Q: The target is a type II toxin-antitoxin system RelE/ParE family toxin from unclassified Butyrivibrio.

Target sequence: MDNYQIVMTPRARFELEEAFVAILELSASLDIAENYIDSIKNAVDQLSAFPKRGRIRERGEFAGKGYREIYIKEYTVIYRINEQALQIQIVAIKPSSIK

Starting minibinder: MSEKEKAERLWEIALEFLDRWEEFVRAAGDKISPEERKEQFEAIAERLEKVKENEGATFAELFEILKEMLESLRKFVQ

Computed backbone of the complex, before any changes:
């Protein structure tokens, strides 16, 4: 059974690095920061089998254009499903407090 | 984790980020001139190399470099 290929845009990859640095600064712990990022990556990887798990994003950037979102810890992962290519494109990873 | 071990791990993370720097800059497209791209890359790479050569970059020094790398690229990725 296979499923959707996860593709991260350069922006989403950059924002994941920003999340790592922010958590490292707050926690002063490499272990906490790395585990936090792994949790986000694991939630993103699960979308390969559960592409419609995230709800349609209705507010803020990407709202109203069919993008979906999932919440992981204090971050929101924003993505779009390309059914024809069997791909999930991760377009942003933002603190949930930011729209 | 000892201070030395933390610094070594953060050094590896900074090098991994520098390896992806070309991808981030390419995604920025026309937001940064080719000359500025090269200048920023070389400045960051030189700082990382200099810190490594001085025997025992501290965690704090490496963390500041990592934050500066992110800051210098943020305006071009967004």
């Amino acid at each position: 059974m296979d499923n959707y290929q996860i593709v991260m845009t350069p922006r989403a990859r950059f924002e994941l690095e920003e999340a790592f640095v922010a958590i490292l600064e707050l926690s002063a712990s490499l272990d906490i920061a790395e585990n936090y990022i792994d949790s986000i990556k694991n939630a993103v990887d699960q979308l390969s089998a559960f592409p419609k798990r995230g709800r349609i994003r209705e507010r803020g950037e990407f709202a109203g254009k069919g993008y979906r979102e999932i919440y992981i810890k204090e971050y929101t992962v924003i993505y779009r499903i390309n059914e024809q290519a069997l791909q999930i494109q991760i377009v942003a990873i933002k603190p949930s407090s930011i729209k | 984790m000892s201070e030395k071990e933390k610094a070594e791990r953060l050094w590896e993370i900074a090098l991994e980020f520098l390896d992806r720097w070309e991808e981030f800059v390419r995604a920025a497209g026309d937001k940064i001139s080719p000359e500025e791209r090269k200048e920023q890359f070389e400045a960051i790479a030189e700082r990382l190399e200099k810190v490594k050569e001085n025997e025992g970059a501290t965690f704090a020094e490496l963390f500041e470099i990592l934050k500066e790398m992110l800051e210098s690229l943020r305006k071009f990725v967004q």

All structures and binding outcomes here are computed rather than measured.

Rate arginine 9 to tyrosine plus lysine 67 to tyrosine as a modification to the binder.

A: Harmful to binding, the prediction suggests. Binder Arg9, on helix 1, lies against target Leu30 and forms a salt bridge with Glu34. Binder Lys67, on helix 3, does likewise with target Val21 and Glu25. The mutant has no reliable pose, perhaps because uncharged tyrosines cannot keep either bridge.

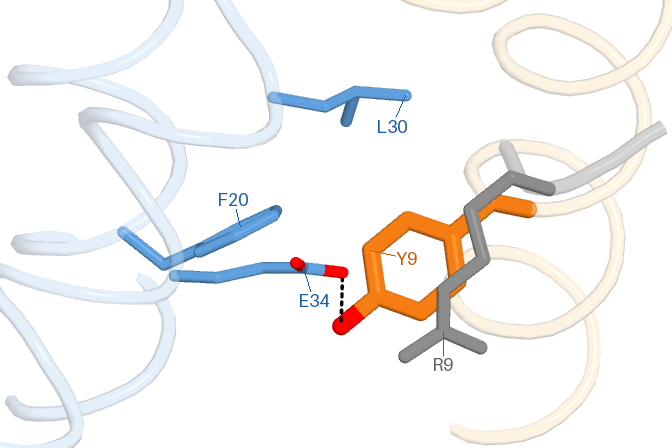
Arginine 9 to tyrosine near target Phe20, Leu30 and Glu34, with the old side chain gray, the new one orange and target residues blue. Throughout, dashed lines are the polar contacts of just the one model drawn; the text counts only contacts that most of the models share.

Q: Would leucine 70 to glutamate bind better or worse than the working design?

A: Worse, as modelled. Leu70, on helix 3, nestles among target Phe14, Glu17, Glu18 and Val21. No convincing complex emerges with glutamate, which would put a negative charge beside two others and remove hydrophobic contact.

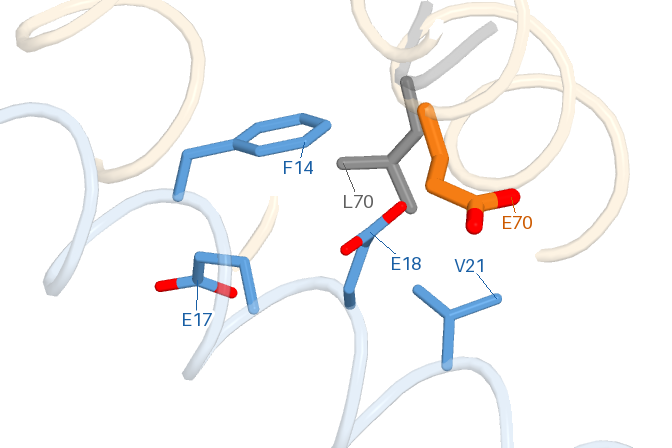
Leucine 70 to glutamate among target Phe14, Glu17, Glu18 and Val21.

Q: What is your estimate for phenylalanine 63 to lysine with lysine 67 to glutamate?

A: They weaken binding, by this estimate. The Phe63 ring on helix 3 covers target Val21, Leu24 and Glu25, and Lys67 pairs with that glutamate. The mutant's placement is uncertain. Lost packing, charge repulsion or both could be responsible.

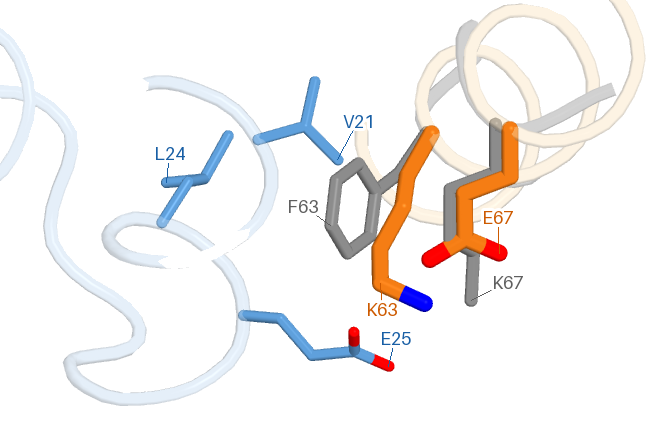
Phenylalanine 63 to lysine and lysine 67 to glutamate, overlaid on the earlier pose, near target Val21, Leu24 and Glu25.

Q: Rate leucine 70 to phenylalanine with arginine 74 to lysine: helps, hurts or neutral?

A: Hurts, in the prediction. Arg74, a turn beyond Leu70, rests on target Phe14 and bridges to Glu18. Although the edits preserve hydrophobicity and charge, no dependable pose results. The ring may crowd the site, or the shorter lysine may fit poorly.

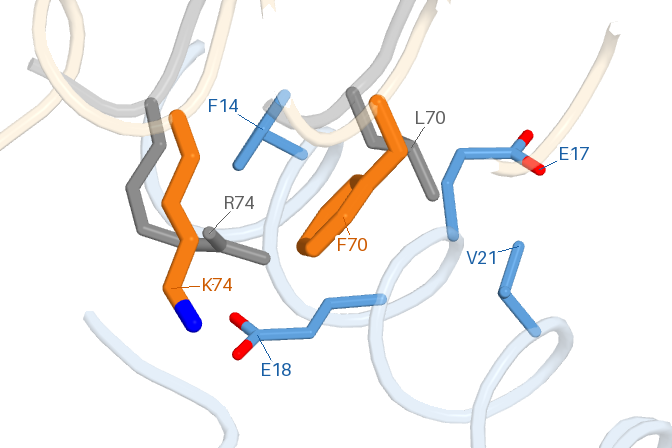
Leucine 70 to phenylalanine and arginine 74 to lysine beside target Phe14, Glu17, Glu18 and Val21.

Q: How does leucine 66 to arginine rate?

A: Most likely harmful to predicted binding. Leu66, on helix 3, makes a hydrophobic contact with target Val21. With arginine the binder is not placed convincingly, plausibly because a long, charged side chain suits that nonpolar spot badly.

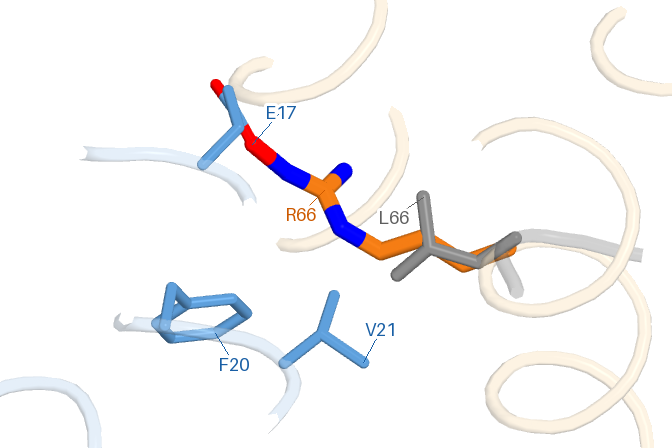
Leucine 66 to arginine near target Glu17, Phe20 and Val21.

Q: Would the lysine 67 to valine mutant bind better or worse?

A: Worse than the working design, as computed. Lysine offers a hydrocarbon stem to target Val21 and a charged tip to Glu25. Valine is short and uncharged, which may explain why no trustworthy pose appears.

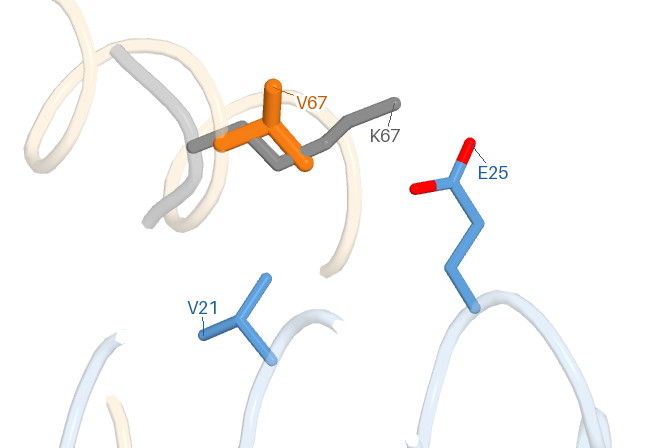
Lysine 67 to valine beside target Val21 and Glu25.

Q: Does leucine 66 to lysine with leucine 70 to arginine strengthen, weaken or preserve binding?

A: Weakens it, by this estimate. Both leucines touch target Val21, and Leu70 also reaches Phe14. The mutant's pose is unresolved, suggesting that positive charges do not make up for lost hydrophobic packing, even with target glutamates nearby.

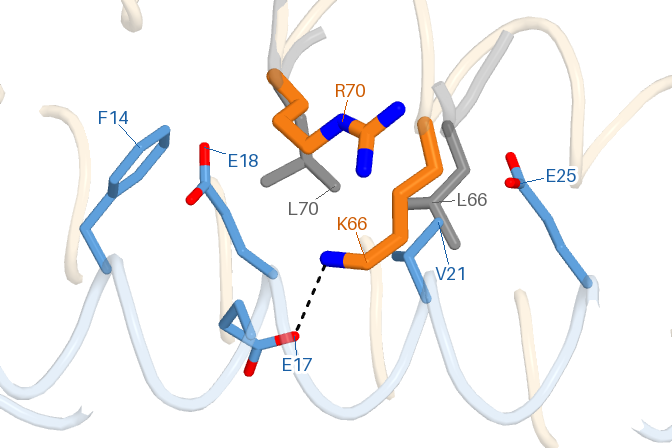
Leucine 66 to lysine and leucine 70 to arginine near target Phe14, Glu17, Glu18, Val21 and Glu25.

Q: Does lysine 67 to glutamate alone help or hurt?

A: It is predicted to hurt. An acid now replaces the salt-bridge partner of target Glu25, and no reliable complex is found. Tyrosine, valine and glutamate all lack lysine's positive charge, so that pairing probably matters.

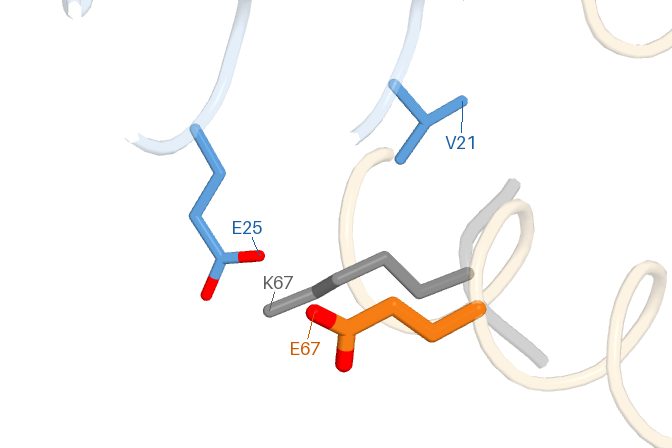
Lysine 67 to glutamate beside target Val21 and Glu25.

Q: Rate leucine 70 to glutamine.

A: Harmful, most likely, with no credible pose in the prediction. Glutamine is uncharged, so repulsion cannot be the whole story at this position. Leucine's nonpolar shape seems to suit the space between target Phe14 and Val21.

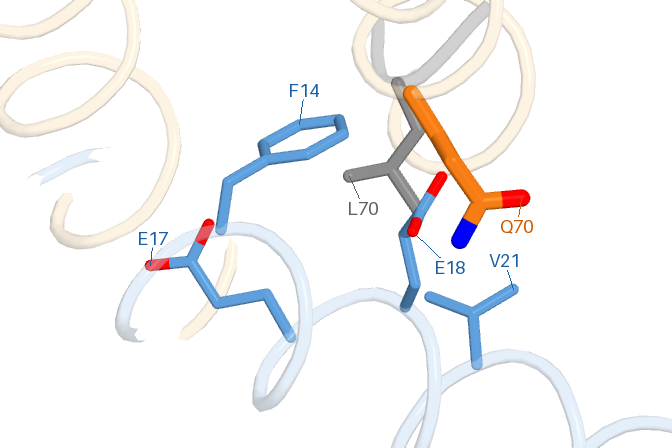
Leucine 70 to glutamine among target Phe14, Glu17, Glu18 and Val21.

Q: Would arginine 20 to asparagine bind better or worse?

A: Better, as modelled, and it becomes the working design. On helix 1, Arg20's salt bridge with target Glu17 gives way to a hydrogen bond from Asn20, while binder Phe17 loses contact with target Phe14. These contacts do not explain the gain, though removing a positive charge near target Arg13 might help.

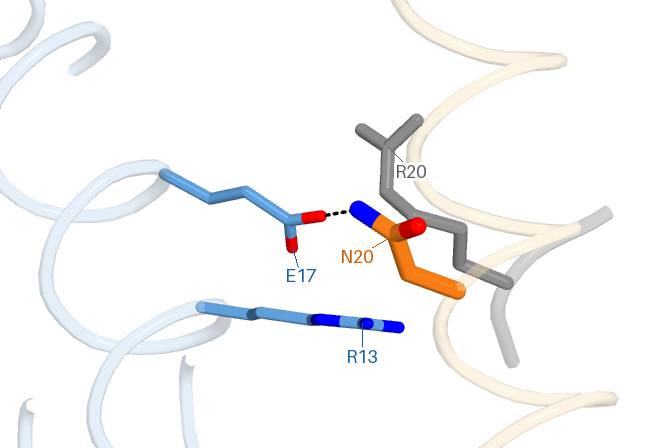
Arginine 20 to asparagine near target Arg13 and Glu17.

Q: What is your estimate for phenylalanine 24 to tyrosine with leucine 62 to valine?

A: Strengthens binding, by this estimate, and both edits carry forward. In the working design, Phe24 on helix 1 touches only target Pro10. Tyr24 also meets Arg13, Phe14 and Glu17, hydrogen-bonding to Glu17 and the Phe14 backbone. Binder Leu10 gains contact with target Leu24, and binder Asn20 with target Arg13. Position 62, on helix 3, has no lasting target contact either way. The added hydroxyl is a plausible cause, but the edits are not separated.

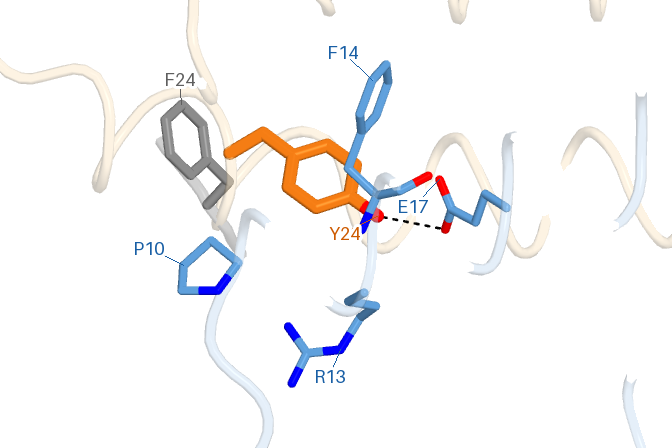
Phenylalanine 24 to tyrosine against target Pro10, Arg13, Phe14 and Glu17.

Q: Rate leucine 66 to alanine with glutamine 78 to arginine: helps, hurts or neutral?

A: Hurts, in the prediction. Ala66 no longer keeps Leu66's contact with target Val21. At the binder's tail, Gln78 has no stable partner and Arg78 only grazes target Glu15. Lost packing is the likelier cause, in keeping with the other edits at 66.

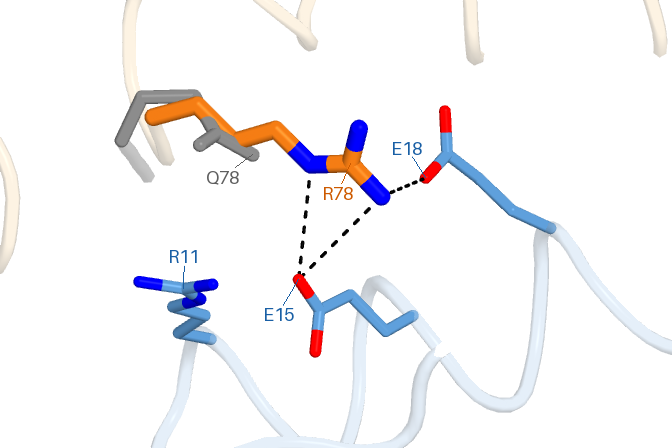
Glutamine 78 to arginine near target Arg11, Glu15 and Glu18.

Q: How does phenylalanine 63 to alanine rate?

A: Very harmful to predicted binding. The ring spans target Val21, Leu24 and Glu25, whereas alanine just brushes Leu24. This single edit suggests that the large hydrophobic side chain is a main anchor.

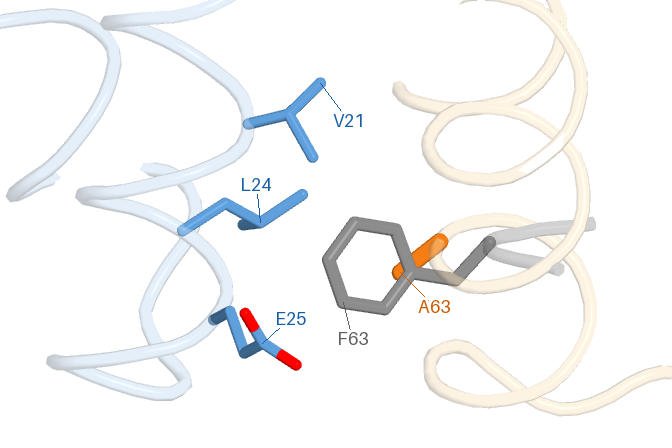
Phenylalanine 63 to alanine opposite target Val21, Leu24 and Glu25.

Q: Would lysine 6 to serine with tyrosine 24 to phenylalanine bind better or worse?

A: Neither; it is modelled as about the same, and is not kept. Position 6, early in helix 1, skims target Leu30 either way. Phe24 loses the hydrogen bonds and touches only target Pro10. The contacts do not explain the unchanged result, which cautions against giving tyrosine all the earlier credit.

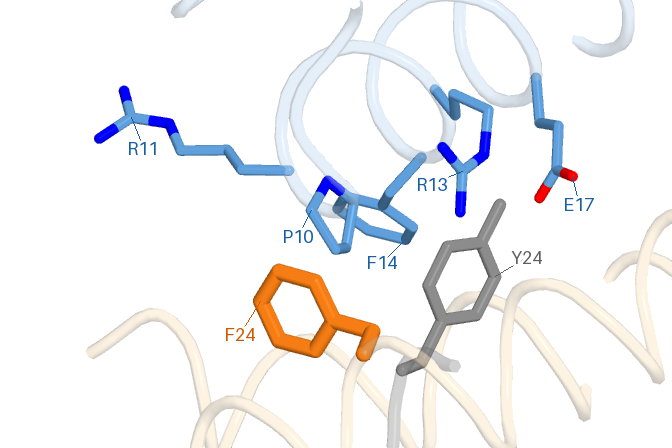
Tyrosine 24 to phenylalanine near target Pro10, Arg13, Phe14 and Glu17.

Q: Does tryptophan 11 to leucine strengthen, weaken or preserve binding?

A: Strengthens it, by this estimate, and Leu11 joins the working design. Neither side chain at this helix 1 position consistently touches the target, so contacts offer no explanation. An effect on the binder's own helix packing is possible.

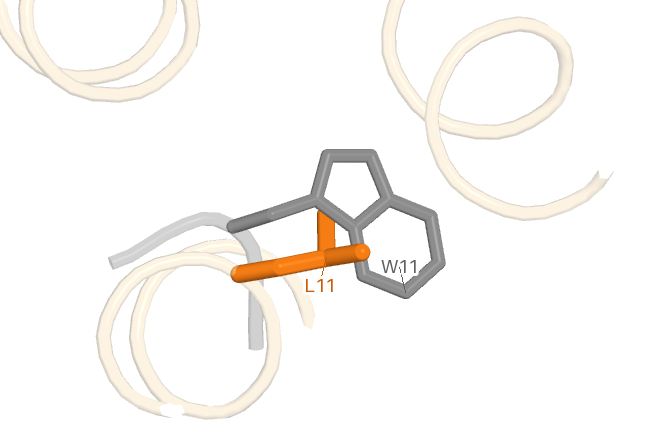
Tryptophan 11 to leucine, with no target residue close enough to show.

Q: Does lysine 6 to glutamine help or hurt?

A: It is predicted to be neutral, so lysine stays. Both residues only graze target Leu30, and the charge at this edge seems dispensable.

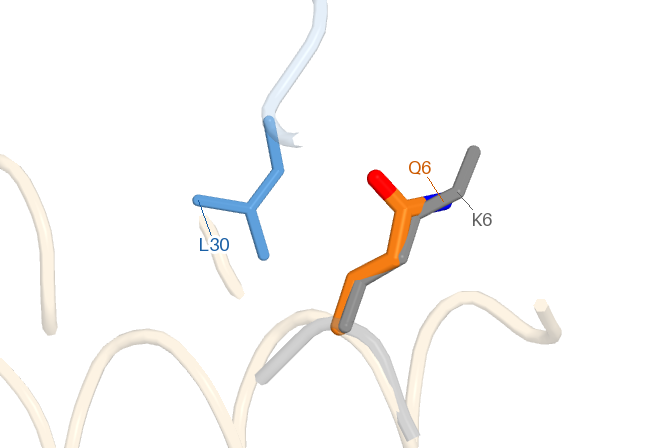
Lysine 6 to glutamine near target Leu30.

Q: Rate lysine 31 to arginine.

A: Most likely neutral for predicted binding, and not adopted. This loop position keeps its positive charge and has no persistent target contact before or after.

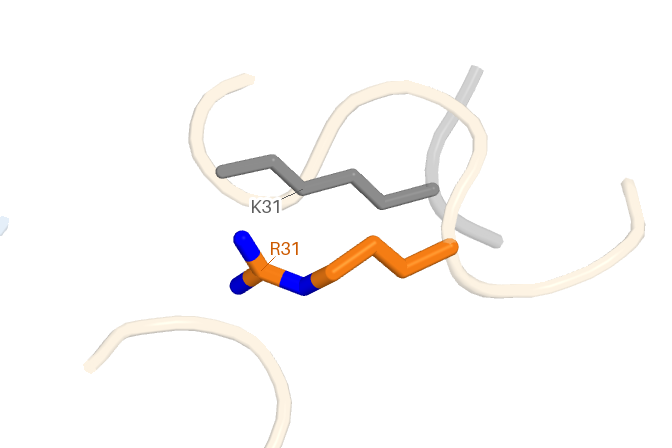
Lysine 31 to arginine, with no target residue within drawing range.

Q: Would arginine 9 to histidine with tyrosine 24 to phenylalanine bind better or worse?

A: Worse than the working design, as computed. His9 still touches target Leu30 and Glu34, but a hydrogen bond replaces the salt bridge. Phe24 gives up target Arg13, Phe14 and Glu17, meeting only Pro10. Binder Asn20 gains packing against target Glu17, while binder Arg74 loses it against target Phe14. Since Phe24 is tolerated alongside Ser6, suspicion falls on His9, though it is not isolated.

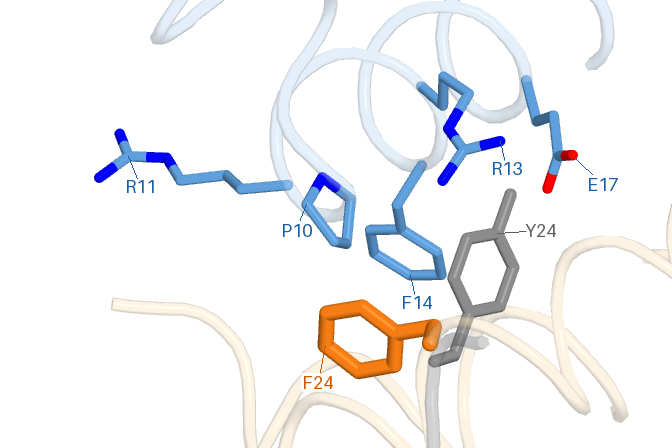
Tyrosine 24 to phenylalanine beside target Pro10, Arg13, Phe14 and Glu17.

Q: Which design is best overall?

A: The one combining tryptophan 11 to leucine, arginine 20 to asparagine, phenylalanine 24 to tyrosine and leucine 62 to valine. It is predicted to bind far better than the start, with a confidently modelled interface.

Final sequence: MSEKEKAERLLEIALEFLDNWEEYVRAAGDKISPEERKEQFEAIAERLEKVKENEGATFAEVFEILKEMLESLRKFVQ

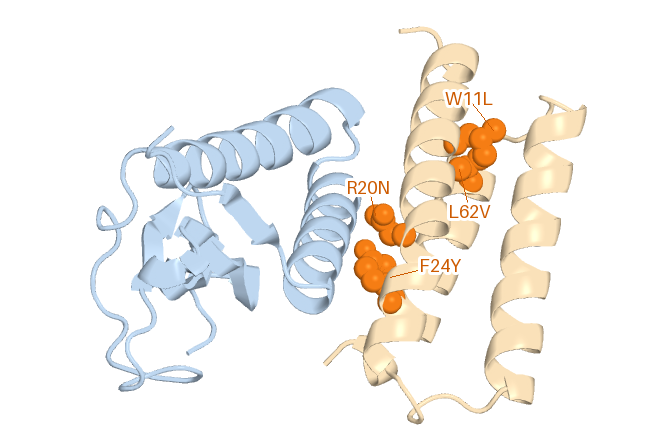
The final complex, with the target pale blue, the binder pale orange and side chains that differ from the start as orange spheres.

Q: What does this target want from a binder?

A: The predictions favor hydrophobic packing along the target's Phe14, Phe20, Val21 and Leu24. Binder helix 3 supplies a large ring at 63 and leucines at 66 and 70, supported by Phe59, Leu73 and Val77. Helix 1 adds Leu10, Ile13 and Phe17.

Around that core, they favor complementary charges: binder Arg9, Lys67 and Arg74 pair with target Glu34, Glu25 and Glu18, and binder Glu23 with target Arg13. Target Glu17 takes hydrogen bonds from the small, neutral Asn20 and from Tyr24, though tyrosine's advantage is less certain. Away from the interface, leucine is preferred to tryptophan at 11.

They argue against shrinking 63 or 66, putting charges at 66 or 70, making 70 polar, and removing the positive charge at 67 or, more tentatively, at 9.